Mutations in a minibinder against a Nocardioidaceae polyketide cyclase

The target was a polyketide cyclase from Nocardioidaceae, possibly a single domain of the protein. Its site comprised exposed strands, the adjoining loops and part of a helix.

Target sequence: MGPVFAFGGRWFVPASPSAVHDVLVDLEHYPDWWPQVVAVASLGPDDARVLCRSVLPYTLDLVLHAADRSPSRLEVGVSGDLIGSVCFKLTPADDGRGTHLDLDQEVTVPGLLGLAAYAAGPVLRWNHHRMMAGCVAGLSARLSARSG

Starting binder, 64 residues: LSDEELDEFIFTVLPEALRREFGAEEVNIMPSEKLTSADFRSLFAWAARRFPRYVRRFLRRVLR

The predicted pose of the binder on its target:
């Protein structure tokens, strides 16, 4: 088994936790606001196949399974080009007008062995940072432009 | 392939392939004005690996 890549962090979105939660659980509409998500095929109520642009000229092909949809916590299983999980925790900020979004992601790359496995970490970390920057910017824009 | 031909594939052929081959109920693709030429080429390459018959049929039609 190759190495596990763990990523985490805390971001701020200027919208209430319930508003952020409603957008994040709606997997099929990710291409509307998340710049790195180019296509989503809804496979069922909790399942979607997602095609993402990456920092490389390569389309990531992932299957997402929503395992936990609690109001303050989203847990998503990931398979396909990456295997693992993503957990979002949503905490109120700015008297409930904002959200702290905490992420914990652990993934492996199937078939990635040897020296290539050790070189992949910086690339995956770079892609993760780009993905999350896009996510936060997209959420902020979508939720601030709700009437317009 | 021209940008017009890539656009046709991505927005007509690819959603059909996703519905038929993966059983997708709904397919959402990012609006074309937000996709770069590199995005179109990357998606087409992905589709060539996953749906070679759809890509071959499309190429046969547009390259004649």
């Amino acid at each position: 088994m190759g190495p596990v890549f763990a990523f985490g962090g805390r971001w701020f979105v200027p919208a209430s936790p319930s508003a952020v939660h409603d957008v994040l659980v709606d997997l099929e509409h990710y291409p509307d606001w998340w710049p790195q998500v180019v296509a989503v095929a809804s496979l069922g109520p909790d399942d979607a196949r997602v095609l993402c642009r990456s920092v490389l000229p390569y389309t990531l092909d992932l299957v997402l399974h929503a395992a936990d949809r609690s109001p303050s916590r989203l847990e998503v299983g990931v398979s396909g080009d990456l295997i693992g999980s993503v957990c979002f925790k949503l905490t109120p900020a700015d008297d409930g007008r904002g959200t702290h979004l905490d992420l914990d992601q652990e993934v492996t790359v199937p078939g990635l062995l040897g020296l290539a496995a050790y070189a992949a970490g910086p690339v995956l970390r770079w892609n993760h940072h780009r993905m999350m920057a896009g996510c936060v910017a997209g959420l902020s824009a979508r939720l601030s432009a709700r009437s317009g | 392939l021209s940008d017009e031909e890539l656009d046709e594939f991505i927005f007509t052929v690819l959603p059909e392939a996703l519905r038929r081959e993966f059983g997708a109920e709904e397919v959402n693709i990012m609006p074309s004005e937000k996709l770069t030429s590199a995005d179109f080429r990357s998606l087409f390459a992905w589709a060539a690996r996953r749906f070679p018959r759809y890509v071959r049929r499309f190429l046969r039609r547009v390259l004649r």

The starting binder paired its strand with the target's backbone at Val38, Val40 and Ser42, and laid its second helix against the target's Leu51, Arg53, Thr59 and Asp61. All structures and binding changes were computed, and none was confirmed by measurement. Each trial mutated the parent sequence, the best design up to that point, and mutations were carried forward only when the variant improved on it.

Trial 1. The binding prediction for A38R with W46Y was essentially no change. In the binder's second helix, Tyr46 reproduced the tryptophan's packing on the target's Leu51, Thr59 and Asp61 and its hydrogen bond to Asp61, suggesting that either polar aromatic ring suited this patch. Binder position 38 made no steady contact with either side chain.

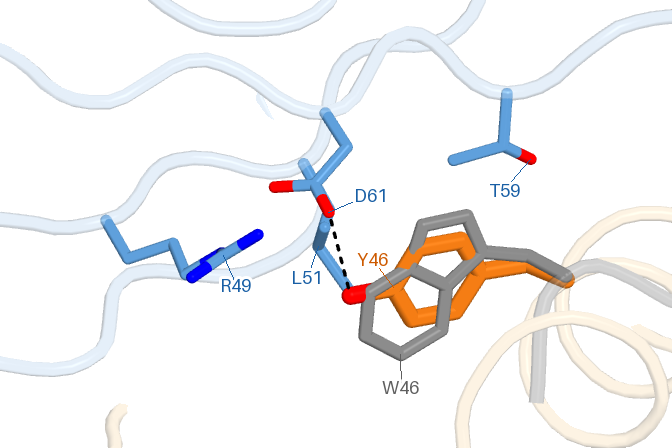
W46Y beside target Arg49, Leu51, Thr59 and Asp61, with the old side chain in gray, the new one in orange and target residues in blue. Each close-up shows one of several predicted models, with close polar atoms joined by dashes; a bond that most other predictions lack is treated as absent in the text.

Trial 2. The D39Y and L43M variant was predicted to associate far less readily than the parent sequence. Both mutations lay in the second helix. Tyr39 packed against the target's Arg53 but could not replace the aspartate's salt bridge, while Met43 kept the leucine's contact with target Val38 and lost that with Leu51. Either loss could have contributed.

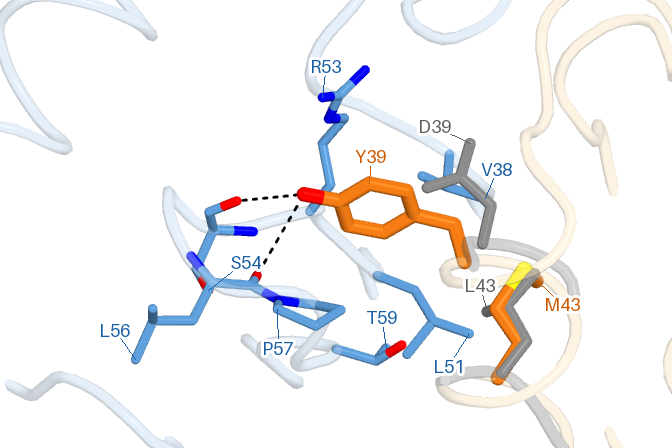
D39Y and L43M near target Val38, Leu51 and Arg53.

Trial 3. L18Q with L35F was predicted to reduce affinity greatly. The binder's Leu18, in the first helix, had packed on target Ala41, and its loop residue Leu35 on target Val38. The variant had no reliably modelled binding position, so a penalty from polarity at 18 or bulk at 35 remained conjecture.

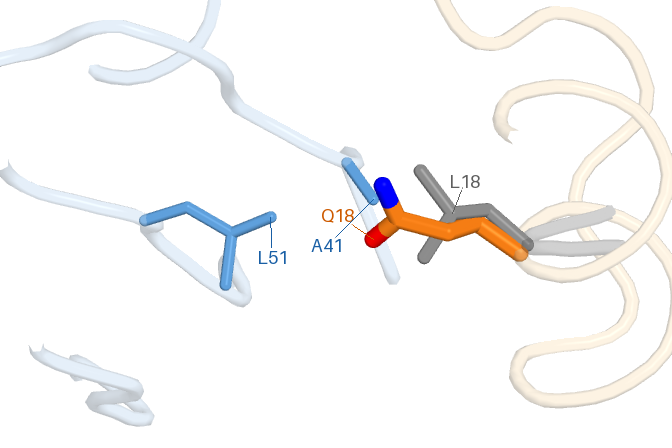
L18Q near target Ala41 and Leu51, with the variant overlaid on the parent's pose.

Trial 4. For E26Q with L43Q, the computed result was a large loss of binding. The binder's strand kept its backbone bond from position 26 to target Ser42. Gln43 still touched target Val38 and hydrogen-bonded to Thr59, but left Leu51, and the binder's Trp46 lost its bond to target Asp61. A polar amide was probably a poor substitute for leucine between hydrophobic side chains.

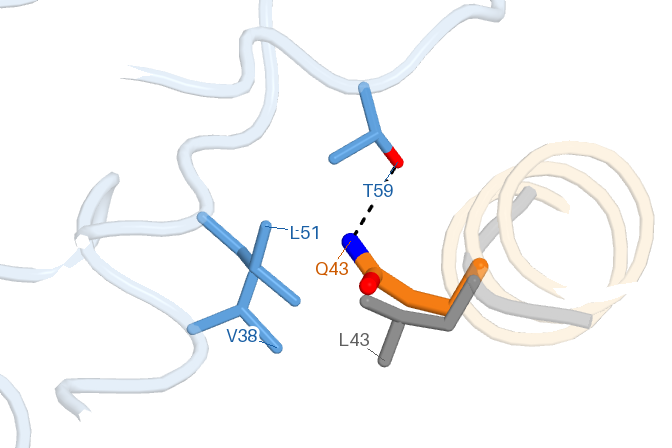
L43Q among target Val38, Leu51 and Thr59.

Trial 5. The variant carrying L35A and D39E was expected to bind less readily than its parent. The binder's Glu39 preserved the salt bridge to target Arg53, but Ala35 no longer reached target Val38. The binder's Leu43 also left that valine, and its Trp46 lost the bond to target Asp61. Keeping the charge was evidently insufficient when the surrounding packing loosened.

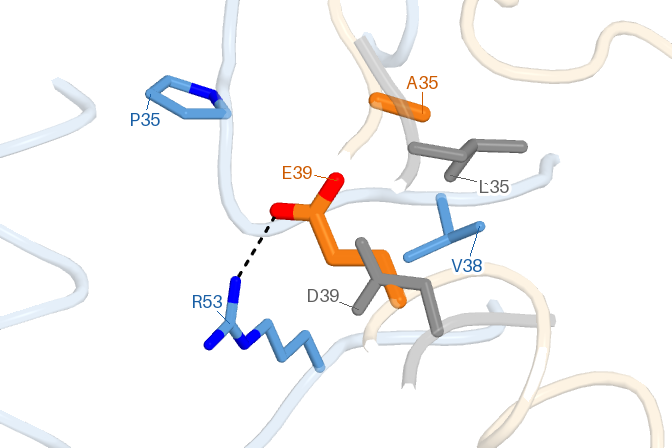
D39E and L35A near target Pro35, Val38 and Arg53.

Trial 6. E25D with I29V was predicted to lower affinity. Both shortened side chains on the binder's strand, yet Asp25 kept the backbone bond to target Ser42, and Val29, like the isoleucine, only grazed the target. The contacts did not explain the loss, although aspartate's low strand propensity may have mattered.

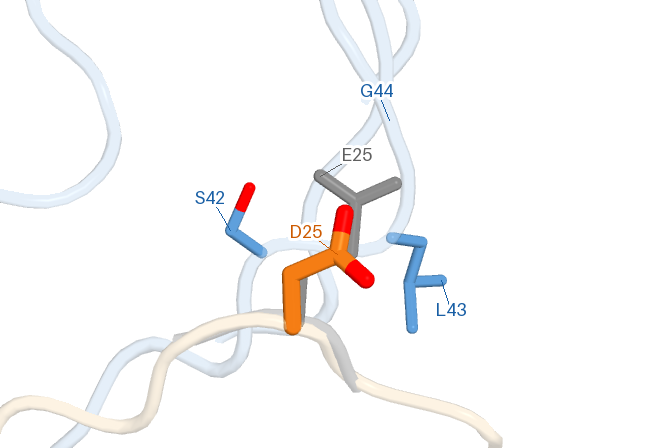
E25D beside target Ser42, Leu43 and Gly44.

Trial 7. The binding prediction for N28Q, M30K, A38R and W46Y together was a gain. In the loop after the binder's strand, Lys30 kept the methionine's packing and backbone pairing and added hydrogen bonds to the target backbone at Pro31, Trp34, Pro35 and Val37. A lysine amine is well suited to such a cluster of carbonyl oxygens. The binder's Gln28 stayed paired with target Val40 and packed on Glu28, giving up the asparagine's bond to the Glu28 backbone and its contact with Pro31. Since A38R with W46Y had been neutral, the gain probably arose at 28, 30 or both. All four mutations entered the parent sequence.

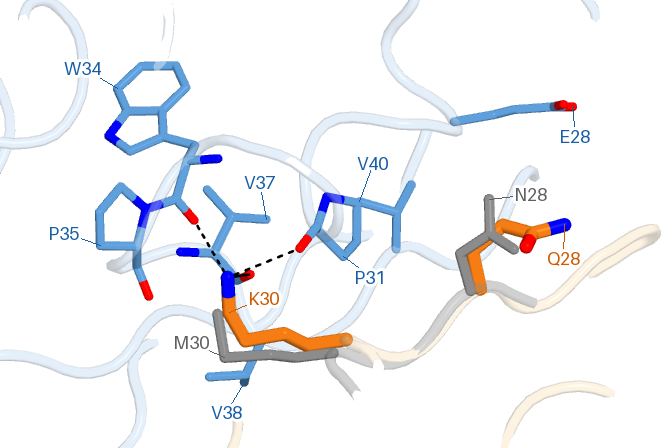
M30K and N28Q against target Glu28, Pro31, Trp34, Pro35, Val37, Val38 and Val40.

Trial 8. The E26R and F40R variant was predicted to associate more readily than the parent. On the binder's strand, Arg26 kept the backbone bond to target Ser42 and added packing and a salt bridge with target Glu28. Placing a positive charge near that acid plausibly helped. Binder position 40 made no steady contact before or after, though an indirect effect was not excluded. Both mutations were carried forward.

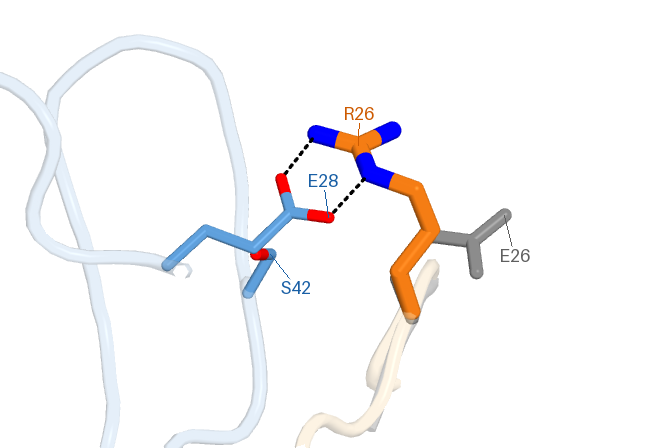
E26R with target Glu28 and Ser42.

Trial 9. F22M, A24S, R38G and L43D together were predicted to weaken binding severely. The binder's Met22 and Ser24 kept contact with target Arg49 and Ala41, respectively. Gly38 lost a hydrogen bond that arginine had made to the target's Val55 backbone in this parent, and may have destabilized the second helix. Asp43 formed a salt bridge with target Arg53 but abandoned Val38 and Leu51, probably a poor exchange.

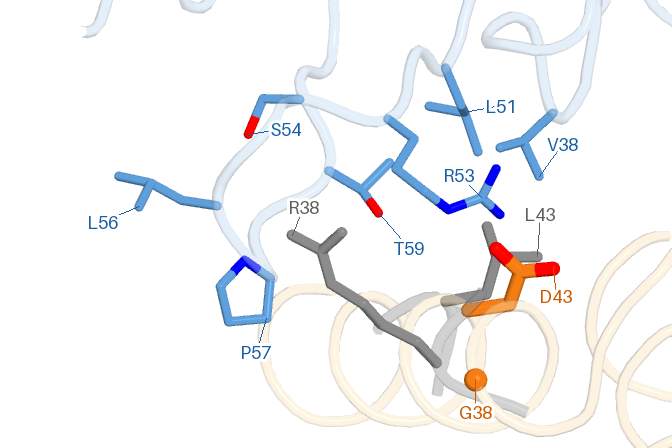
L43D and R38G near target Val38, Leu51, Arg53 and Leu56.

Trial 10. The computed result for Q28Y with S32G was a loss of binding. The binder's Tyr28 kept the glutamine's contacts, including a hydrogen bond to target Asp32, and spread onto His29. However, the binder's Leu18 and Leu35 lost their packing on target Ala41 and Val38. The ring may have shifted the binder, or Gly32, which made no steady contact, may have loosened its loop.

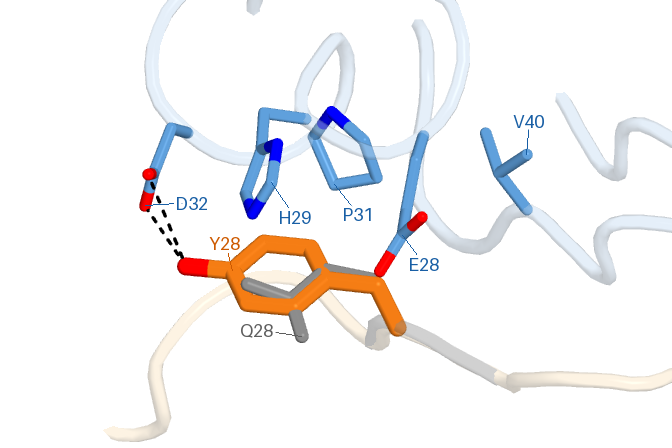
Q28Y beside target Glu28, His29, Pro31, Asp32 and Val40.

Trial 11. The variant with L1M and S42T was expected to bind more readily than its parent. In the second helix, Thr42 kept a backbone hydrogen bond to target Thr59, shed the serine's side-chain bonds to it, and packed on target Pro57. The added methyl group probably suited the proline ring, although the binder's Leu18 and Leu43 lost contact with target Ala41 and Leu51. Met1 made no steady contact, like the leucine before it, and both mutations joined the parent sequence.

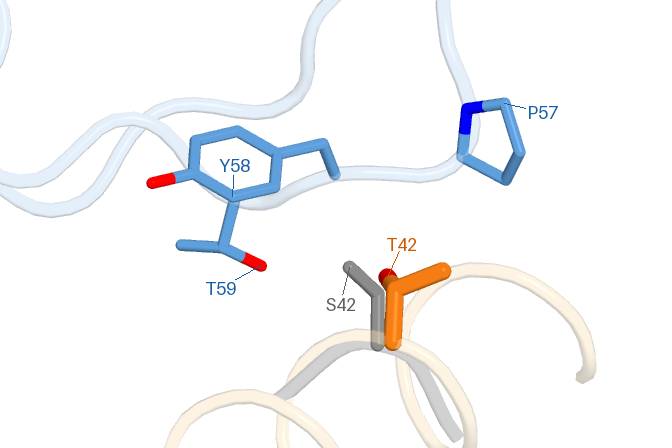
S42T against target Pro57, Tyr58 and Thr59.

Trial 12. A24W, E25D, V27T and L43H together were predicted to reduce affinity sharply. In the parent, binder Ala24 and Val27 had packed on target Ala41, Glu25 had paired with Ser42, and Leu43 had touched Val38. The variant could not be placed with confidence, so crowding by tryptophan and added polarity at hydrophobic contacts were only possible causes.

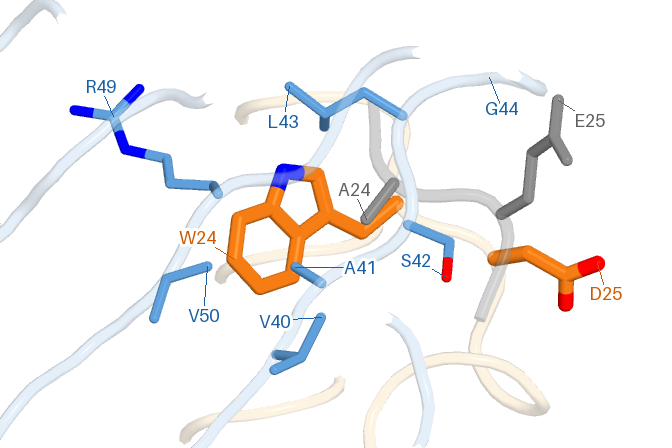
A24W and E25D near target Ala41, Ser42 and Arg49, with the variant overlaid on the parent's pose.

Trial 13. The binding prediction for E25A, D39N, Y46H and R50Q was a loss. The binder's Ala25 kept its backbone pairing, but Asn39 reduced the salt bridge with target Arg53 to a hydrogen bond, and His46 kept target Asp61 while losing Leu51. Gln50 replaced an arginine's like-charge approach to target Arg49 with a hydrogen bond, but gave up its salt bridge to Asp61. The lost charge pairs and packing probably outweighed that relief.

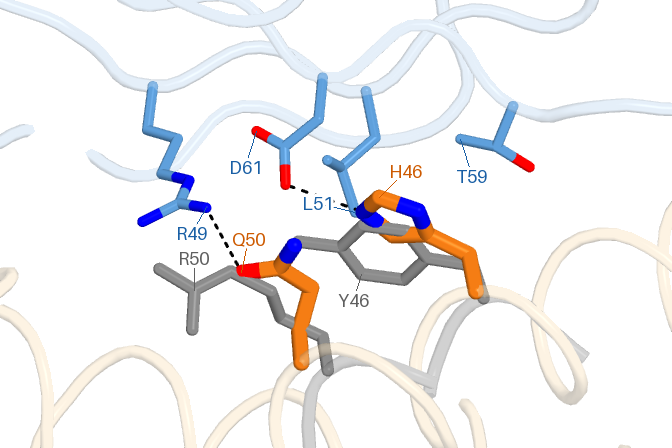
Y46H and R50Q near target Arg49, Leu51, Thr59 and Asp61.

Trial 14. The F11Q and E25V variant was predicted to associate about as readily as the parent, which was retained. Position 11, in the binder's first helix, made no steady contact either way. Val25 kept the bond to target Ser42, consistent with a position that bound through its backbone and tolerated a strand-favoring side chain.

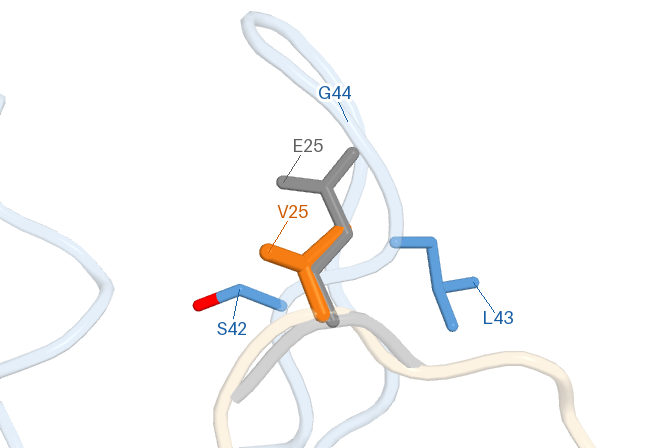
E25V beside target Ser42, Leu43 and Gly44.

Trial 15. V27I, Q28H, R49Q and R50Y together were predicted to lower affinity. On the binder's strand, Ile27 still packed on target Ala41, and His28 moved its side-chain hydrogen bond from target Glu28 to Asp32. In the second helix, Gln49 lost the arginine's packing on target Tyr58, and Tyr50 lost the salt bridge to Asp61. Removing these arginines may have cost more than the histidine's broader contact returned.

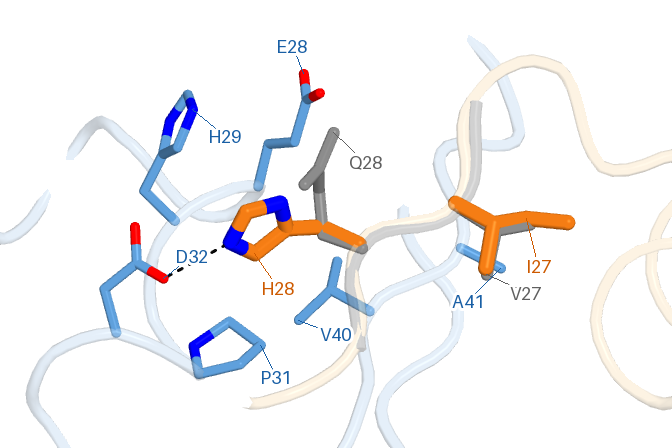
Q28H and V27I near target Glu28, His29, Pro31, Asp32 and Ala41.

Trial 16. For F22N, K30P, K34Y and R49K, the computed result was weaker binding. The binder's Pro30, lacking both an amine and a backbone NH, lost the lysine's hydrogen bonds, including the pairing with target Val38, a likely contributor. Tyr34 exchanged a bond to the target's Asp32 backbone for one to Arg53. Asn22 hydrogen-bonded to target Arg49 where phenylalanine had packed, and the binder's Lys49 lost contact with target Tyr58.

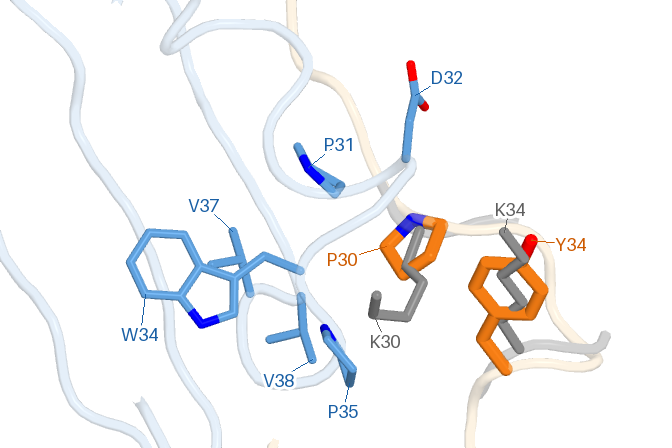
K30P and K34Y near target Pro31, Asp32, Trp34, Pro35, Val37 and Val38.

Trial 17. The variant with I10L, P15K, P31S and R40K was expected to bind about as readily as the parent, and was not carried forward. Binder positions 10, 15 and 40 made no steady contact before or after, and Ser31 lost only a glancing touch on the target's Pro31. Their marginal role at the interface probably explained the tolerance.

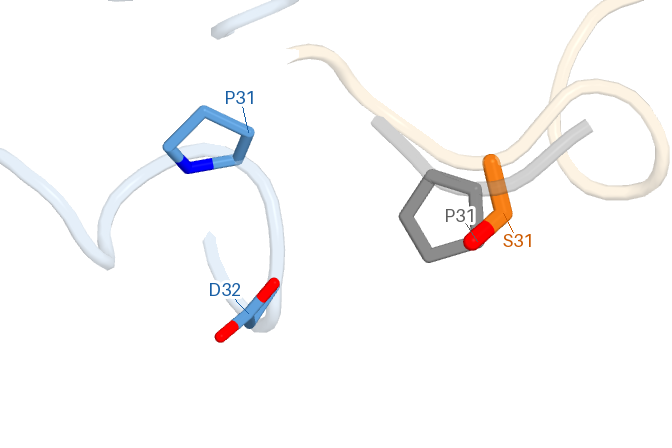
Binder P31S near target Pro31 and Asp32.

Trial 18. F22E with Y46Q was predicted to reduce affinity. The binder's Glu22 traded aromatic packing on target Arg49 for a salt bridge, and neighboring Ala24 left target Ala41. Gln46 still hydrogen-bonded to target Asp61 but, like histidine earlier, missed Leu51. Polar contacts apparently did not make up for the lost rings.

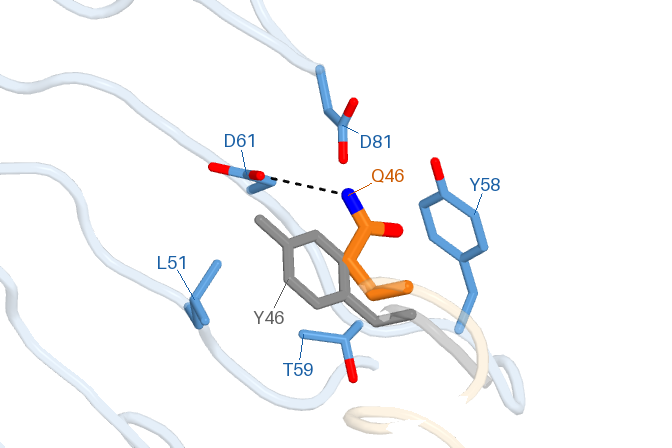
Y46Q near target Leu51, Thr59 and Asp61.

The best design came from trial 11 and carried L1M, E26R, N28Q, M30K, A38R, F40R, S42T and W46Y. It was predicted to bind far better than the starting binder, with a confidently modelled interface.

Final sequence: MSDEELDEFIFTVLPEALRREFGAERVQIKPSEKLTSRDRRTLFAYAARRFPRYVRRFLRRVLR

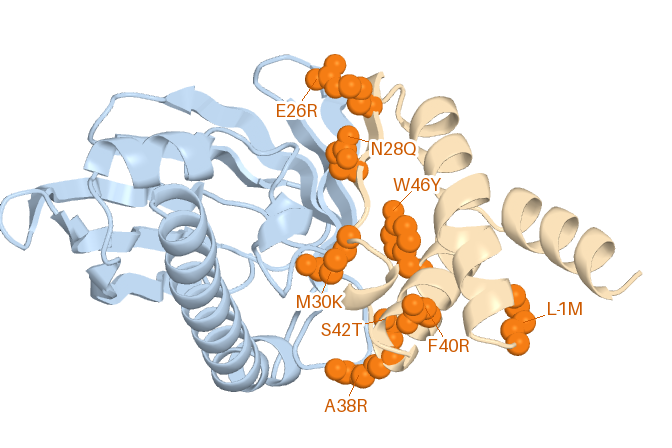
The final complex, with the target in pale blue, the binder in pale orange and side chains that differ from the start as orange spheres.

Because mutations came in groups, preferences at single positions remained inferences. The predictions favored a binder strand paired with target Val38, Val40 and Ser42, with Arg26 and Gln28 meeting target Glu28, and Lys30 donating hydrogen bonds to the backbone between target Pro31 and Val37. They favored leucines at binder positions 35 and 43 against target Val38, Ala24 and Val27 against Ala41, and Phe22 on target Arg49. Along the second helix, they favored Asp39 opposite target Arg53, Thr42 on Pro57, and tyrosine or tryptophan at 46 to cover Leu51 while bonding to Asp61. Binder arginines at 49 and 50 supplied contacts with target Tyr58 and Asp61.

The predictions disfavored variants with proline at binder position 30, rings at 28, aspartate at 25, smaller polar residues at 46, or substitutions at 22 and 39. Every variant that replaced the binder's Leu43 was predicted to bind far worse, even when the new residue gained a hydrogen bond or salt bridge.